The target is a ribosomal protein L7/L12 C-terminal domain-containing protein from a Solirubrobacterales bacterium, possibly just one domain of it: MSIDPEYVVRIAKLEQKVSELYKHLGIEEPSGNEALSPEVMALLQQNNTIEAIKVHREQTGLDMTAAKAAIDEYLSNGG

The starting binder is a nanobody of 117 residues: QVQLVESGGGLVQSGDSLRLSCTASGRTISDAAMGWYRQAPGKRRELVADIYPDGDAFYADSVKGRFTISRDNTKDTVYLQMNSLKPEDTAVYYCNALYNEDMKSYWGKGTQVTVSS

Folding the sequences together gives this model.
Amino acid sequence: MSIDPEYVVRIAKLEQKVSELYKHLGIEEPSGNEALSPEVMALLQQNNTIEAIKVHREQTGLDMTAAKAAIDEYLSNGG
Amino acid sequence: QVQLVESGGGLVQSGDSLRLSCTASGRTISDAAMGWYRQAPGKRRELVADIYPDGDAFYADSVKGRFTISRDNTKDTVYLQMNSLKPEDTAVYYCNALYNEDMKSYWGKGTQVTVSS
Repeated sequence: MSIDPEYVVRIAKLEQKVSELYKHLGIEEPSGNEALSPEVMALLQQNNTIEAIKVHREQTGLDMTAAKAAIDEYLSNGG
Repeated sequence: QVQLVESGGGLVQSGDSLRLSCTASGRTISDAAMGWYRQAPGKRRELVADIYPDGDAFYADSVKGRFTISRDNTKDTVYLQMNSLKPEDTAVYYCNALYNEDMKSYWGKGTQVTVSS
């Protein structure tokens, strides 16, 4: 499945606007971009998603909702 | 599938304590990660505390030493003991549950906490 190049450009522009809004508001953007460690990925392979979330947030400082979002994004991209 | 009902909110004065409760129905909390979040007017919802099935708990810096999260799996209830309340703690407090297999977050409707000076 290929992504229409027009949508790639639109997604990049939206991400930039979201980043600018967070900076304007003086708050840190919730990160779905933090790289998952090998430890977290091993837990996901064992279907231990709660522990994976816990470990990921300990390693990154994210809250539980943001850590879950990062893991959801990883899983939706095929891992 | 899972319903979360918060209670215990109210209007109190600075320095007072409150205990919030969140009771789950439809599914036990024994294998869920549970959390309390809060949202003040005009602000983003922020984590207050969360607690994992093994009992490990984590706190936002702004509430460390004042708030305690705990769970009672036999009652499917999670608690937030809030001591030394400040006006900046004024917010709607939301309970959150996360289960391993469906990766879906469940949210309560929230309970208002108002702290007057």

The site is mostly helical. It combines the target's greasy Ile50, Ile53 and Met64 with the charged Lys54, Arg57, Glu58 and Lys68, and the nanobody meets it with its CDR loops and part of its framework. Residues are numbered sequentially along each chain, not by an antibody scheme. Every structure here is computed, and every gain, loss or tie is an estimate rather than a measurement.

Problem: The binder's Leu98, in CDR3, rests against the target's Ile50, Ile53 and Lys68. What does L98I do to the starting design?

Solution: It is expected to help, and the variant becomes the running best. Ile98 keeps Lys68 and trades the two target isoleucines for Met64. The side chain is equally large and greasy, so the gain probably comes from shape, with the branch now closer to the backbone.

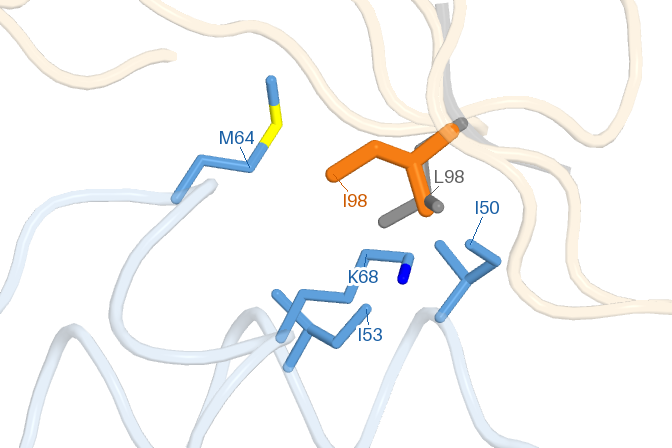
L98I, with the old side chain in gray, the new one in orange, and the target's Ile50, Ile53, Met64 and Lys68 in blue. Dashes in these pictures mark polar contacts in a single prediction; only those that persist from model to model count as bonds in the text.

Problem: Asp31, in the binder's CDR1, only grazes the target's Ile50. How does D31L fare?

Solution: No real change is expected, and the running best stands. Leu31 is just as peripheral, which suggests it is too far away to make use of its hydrophobicity.

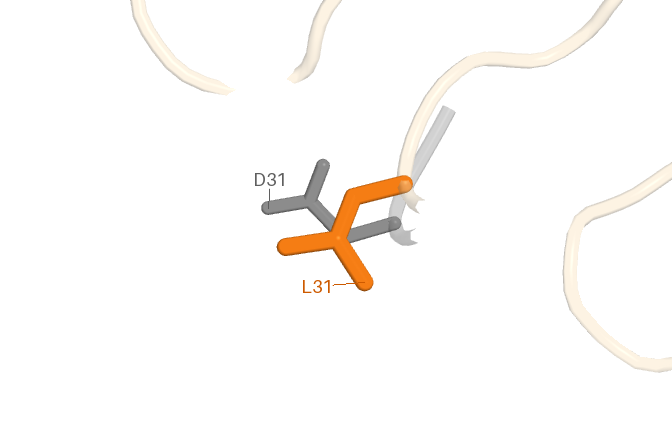
D31L, with no target residue close enough to be drawn.

Problem: The binder's Gly35, also in CDR1, lies just within reach of the target's Met64. What follows from G35F?

Solution: This mutation is expected to hurt badly, and the variant cannot be placed on the target with confidence. Glycine has no side chain, and a phenyl ring probably overfills the space beside Met64.

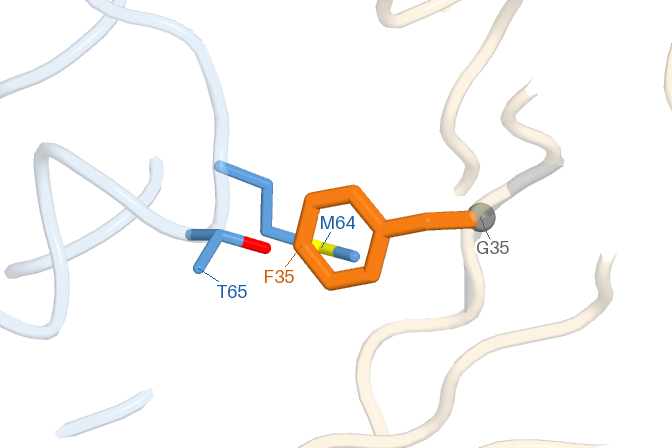
G35F laid onto the earlier design's pose, beside the target's Met64 and Thr65.

Problem: The binder's Phe58, in CDR2, lies against the target's Lys54, Arg57 and Glu58. Its Met103, in CDR3, touches Thr49, Ile53, Lys68 and Asp72, with a backbone hydrogen bond to Lys68. What about F58Y/M103F?

Solution: The pair is expected to help, and both mutations enter the running best. Tyr58 keeps the old contacts and adds a hydrogen bond to Glu58. Phe103 keeps those of methionine and also reaches the target's Ile71 and Leu75, while the binder's Ile98 regains Ile53. Either the new hydrogen bond or the broader hydrophobic contact could account for the gain.

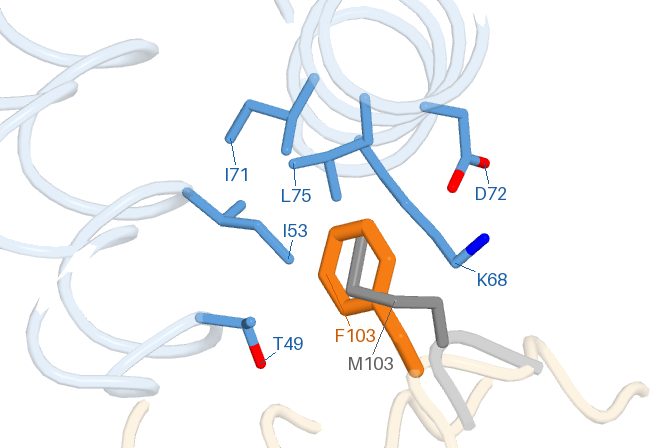
M103F among the target's Thr49, Ile53, Lys68, Ile71, Asp72 and Leu75.

Problem: The binder's Tyr58 now spans the target's Lys54, Arg57 and Glu58, while its Lys104, in CDR3, hardly meets the target's Lys68. What happens with Y58T/K104Y?

Solution: The combination is expected to hurt severely, and it yields no reliable model of the complex. Threonine has a hydroxyl but probably cannot cover those long side chains as a ring does. Tyr104 may also contribute.

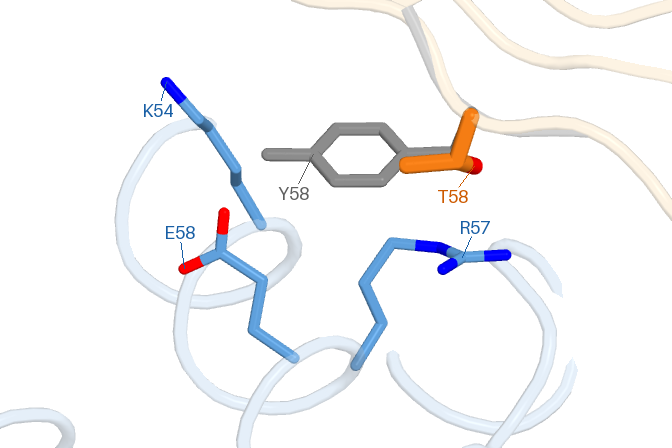
Y58T laid onto the earlier design's pose, with the target's Lys54, Arg57 and Glu58.

Problem: Starting from the same binder residues, Tyr58 with its hydrogen bond to the target's Glu58 and Lys104 at the margin, what does Y58L/K104R do?

Solution: It is expected to hurt a great deal. Leu58 retains only Arg57, and Arg104 stays marginal. The binder's Tyr52 also loses Arg57, and its Phe103 loses Leu75. Since Arg104 preserves the charge, the missing ring is the likelier cause, though the two mutations are not tested apart.

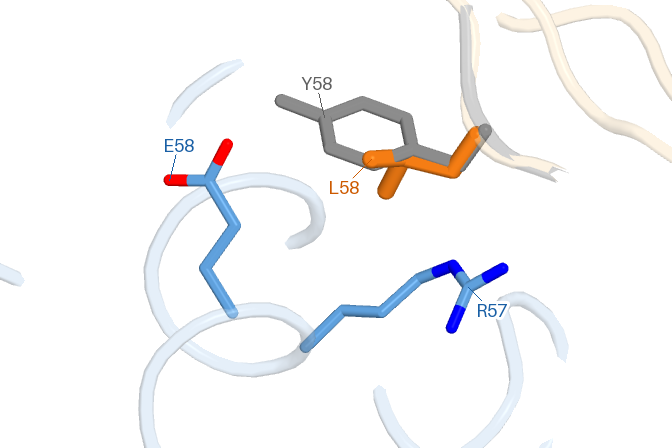
Y58L near the target's Arg57 and Glu58, with the old binder laid onto the new pose.

Problem: The binder's Pro53, in CDR2, touches the target's Ile50. Its Phe103 covers the patch running from Thr49 to Leu75, and its Lys104 skims the target's Lys68. How does P53E/F103W/K104E compare?

Solution: This step is expected to hurt heavily. Glu53 almost leaves Ile50, Trp103 keeps only the backbone hydrogen bond to Lys68, and Glu104 forms no salt bridge. The binder's Ile98 also loses Ile50 and Ile53. Hydrophobic contact seems to unravel, perhaps because tryptophan is too bulky, but the blame cannot be assigned to one mutation.

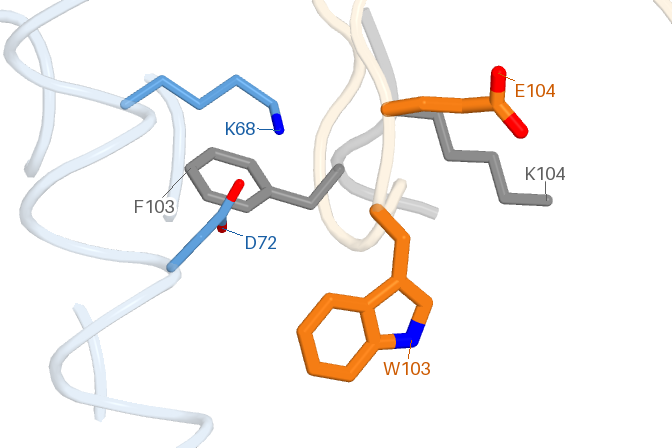
F103W/K104E near the target's Lys68 and Asp72, with the old binder laid onto the new pose.

Problem: The binder's Asp31 sits at the fringe of the target's Ile50, and its Tyr58 hydrogen-bonds to Glu58. Its Asn100, in CDR3, touches Ile50 and hydrogen-bonds to Thr49 and to the backbone of Asn47, Thr49 and Ile50. What comes of D31L/Y58F/N100K?

Solution: Together they are expected to help, and all three are carried forward. Leu31 stays peripheral, and Phe58 keeps the ring contacts without the hydrogen bond. Lys100 retains only the Ile50 contact and the bond to the Asn47 backbone. Elsewhere, the binder's Tyr37 gains a hydrogen bond to Asp63 and its Tyr52 regains Met64, while a few other contacts fade.

With hydrogen bonds lost at the mutated positions, the contacts do not readily explain the gain. D31L was neutral alone, which points tentatively to the other two mutations.

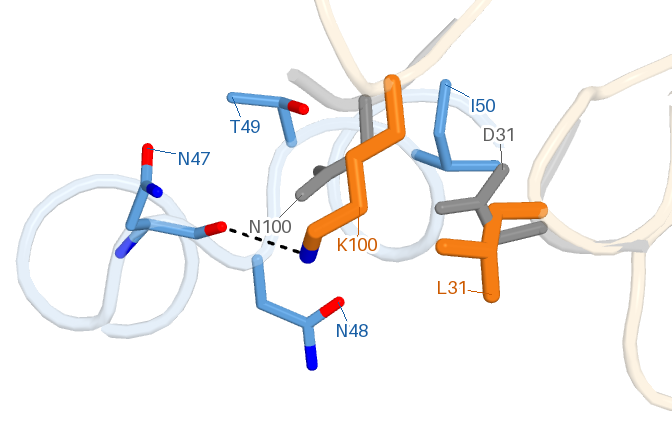
N100K and D31L, with the target's Asn47, Asn48, Thr49 and Ile50.

Problem: The binder's Asp56, in CDR2, forms a salt bridge with the target's Lys54, and its Ile98 nestles among Ile53, Met64 and Lys68. What is the effect of D56W/I98N?

Solution: The pair is expected to hurt sharply, and no convincing binding arrangement emerges. Tryptophan cannot make the salt bridge, and asparagine brings a polar amide into greasy surroundings. Either could be enough.

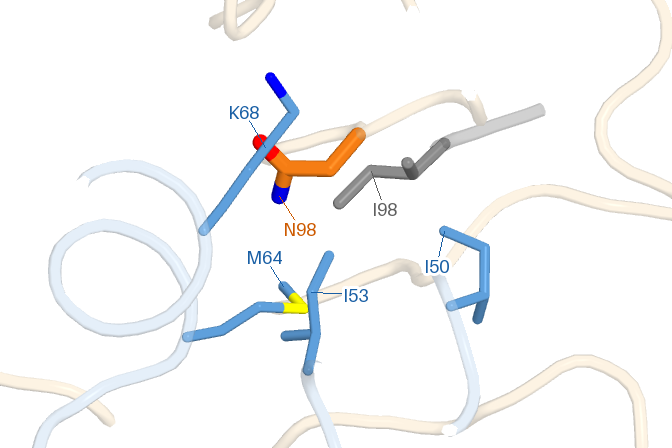
I98N with the target's Ile50, Ile53, Met64 and Lys68.

Problem: The binder's Asp56 pairs with the target's Lys54, and its Asn96, in CDR3, touches Met64. Its Phe103 contacts Thr49, Ile50, Ile53, Lys68 and Ile71. Where does D56E/N96F/F103L lead?

Solution: It is expected to hurt greatly, leaving the position of the binder uncertain. Glu56 keeps the charge but adds length, Phe96 may crowd Met64, and Leu103 offers less surface than a ring. Their effects cannot be separated.

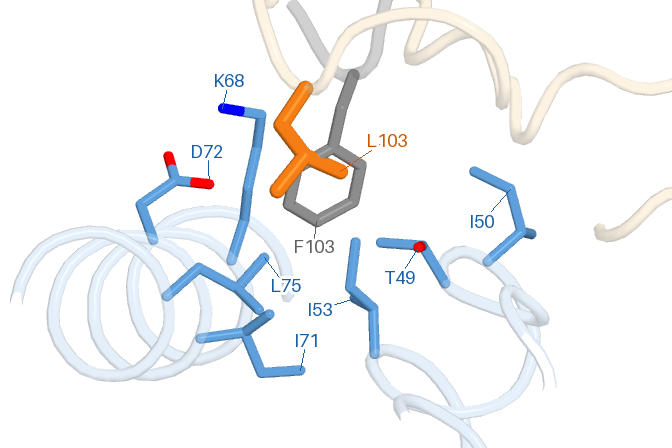
F103L with the target's Thr49, Ile50, Ile53, Lys68, Ile71, Asp72 and Leu75.

Problem: The binder's Gly35 still makes only faint contact with the target's Met64. What does G35N do?

Solution: A large loss is predicted: this mutation is expected to hurt. Asn35 does reach Met64, but the binder's Asn96 loses that contact, its Phe58 loses Arg57, and its Tyr37 no longer rests on Thr65. Even a modest side chain seems to displace its neighbours.

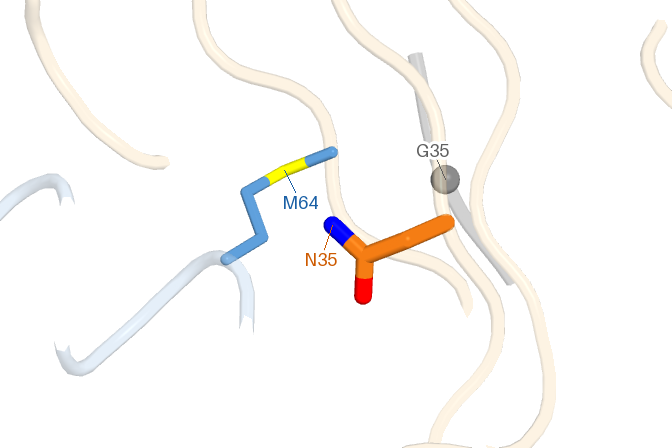
G35N beside the target's Met64.

Problem: The binder's Leu31 brushes the target's Ile50. Does L31Y make a difference?

Solution: It is expected to be neutral, so Leu31 stays. Tyr31 gets no better hold on Ile50, as would be expected of a position outside the interface proper.

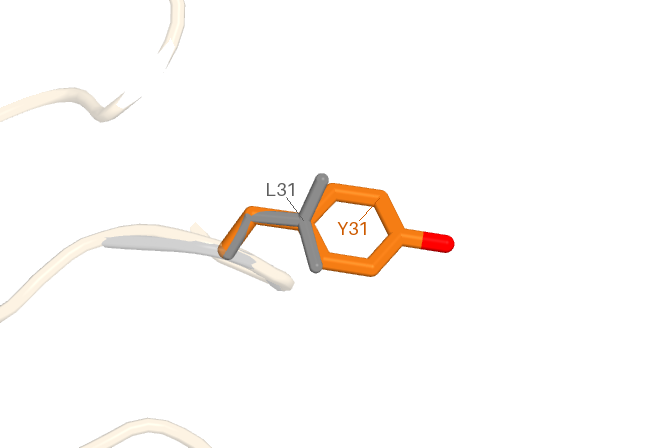
L31Y, with the old binder laid onto the new pose and no target residue near enough to show.

Problem: The binder's Tyr52, in CDR2, lies across the target's Ile53, Lys54, Arg57 and Met64, and its Asp56 pairs with Lys54. How does Y52D/D56T turn out?

Solution: The change is expected to hurt badly, with no dependable placement on the target. Aspartate might seem to suit Lys54 and Arg57, but it cannot replace a ring against Ile53 and Met64, and Thr56 gives up the charge needed for a salt bridge. Both losses plausibly matter.

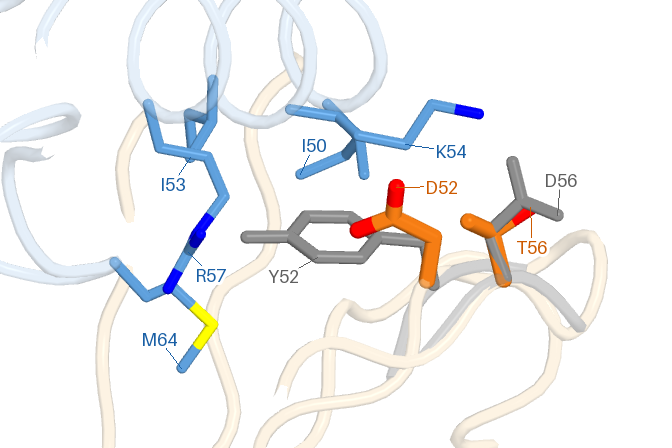
Y52D/D56T laid onto the earlier design's pose, with the target's Ile50, Ile53, Lys54, Arg57 and Met64.

Problem: With the binder's Gly35 just at the edge of the target's Met64, what is the result of G35V?

Solution: Valine is expected to hurt, and by a wide margin. It touches Met64, as the binder's Leu47 now does, but the framework residue Tyr37 loses its hydrogen bonds to the target's Asp63 and Thr65 backbone. Aromatic, polar and small greasy replacements all fare poorly here, which suggests a lack of room.

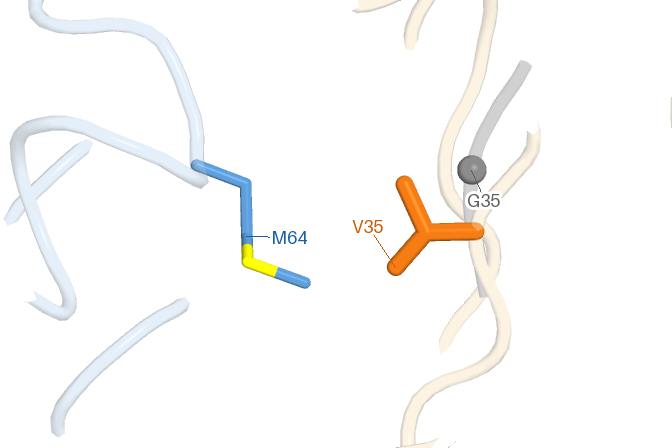
G35V beside the target's Met64.

Problem: The binder's Leu31 has only a glancing contact with the target's Ile50. What about L31F?

Solution: It is expected neither to help nor to hurt, and the running best is unchanged. Phe31 remains on the outskirts, like the aspartate, leucine and tyrosine before it.

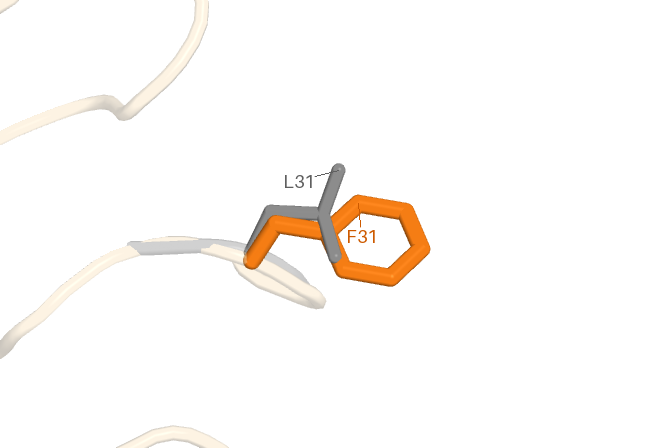
L31F, with no target residue within drawing distance.

Problem: The binder's Phe103 sits against the target's Thr49, Ile50, Ile53, Lys68 and Ile71, and its backbone hydrogen-bonds to Lys68. What does F103I do?

Solution: On its own, this mutation is expected to hurt severely. Ile103 keeps the backbone bond but none of the side-chain contacts, and the binder's Ile98 loses Ile53. Hydrophobicity is apparently not sufficient: a short, branched side chain probably cannot reach the patch that methionine and phenylalanine both find.

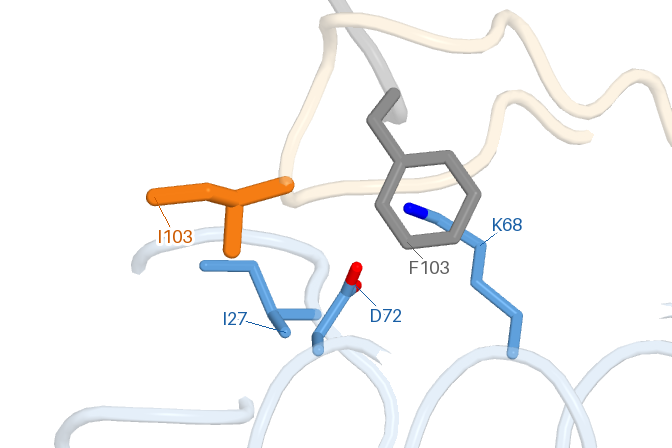
F103I with the target's Ile27, Lys68 and Asp72, the old binder laid onto the new pose.

The overall best design carries D31L/L98I/N100K/M103F, with position 58 back at its original phenylalanine. It is predicted to be far better than the start, with moderate confidence in the modelled interface.

Its sequence is: QVQLVESGGGLVQSGDSLRLSCTASGRTISLAAMGWYRQAPGKRRELVADIYPDGDAFYADSVKGRFTISRDNTKDTVYLQMNSLKPEDTAVYYCNAIYKEDFKSYWGKGTQVTVSS

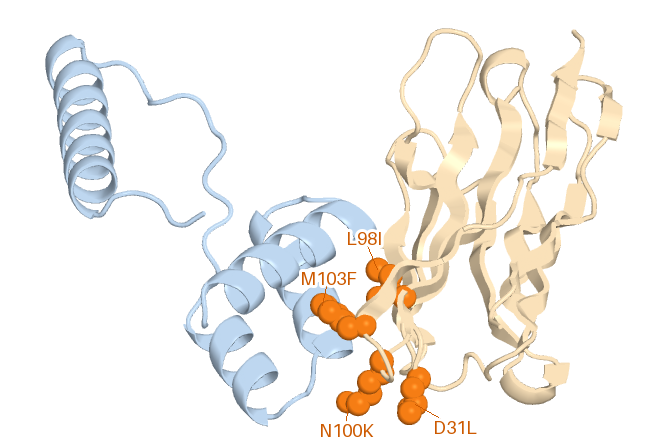
The whole final complex, with the target in pale blue, the binder in pale orange, and the side chains that differ from the start as orange spheres.

So what does this target want? The predictions favor a well-fitted hydrophobic centre, with the binder's Ile98 against the target's Ile53, Met64 and Lys68, and its Phe103 reaching across Thr49, Ile50, Ile53, Lys68 and Ile71. Beside that centre, they favor aromatic rings at binder positions 52 and 58, lying along the target's Lys54 and Arg57, although the evidence there comes from combined mutations.

Polar contacts complete the modelled interface. The binder's Asp50 pairs with the target's Arg57, its Asp54 and Asp56 pair with Lys54, and its Tyr37 hydrogen-bonds to Asp63 and Thr65. Of these binder residues, only Asp56 is ever mutated, and never alone. The binder's Lys100 bonds to the Asn47 backbone, but its own contribution is unresolved.

The clearest things to avoid, by these predictions, are a side chain in place of the binder's Gly35 and a short, branched residue at 103. Combinations that remove the rings at 52 or 58, or put a polar residue at 98, also fare poorly. Binder position 31 accepts everything tried and offers little in return.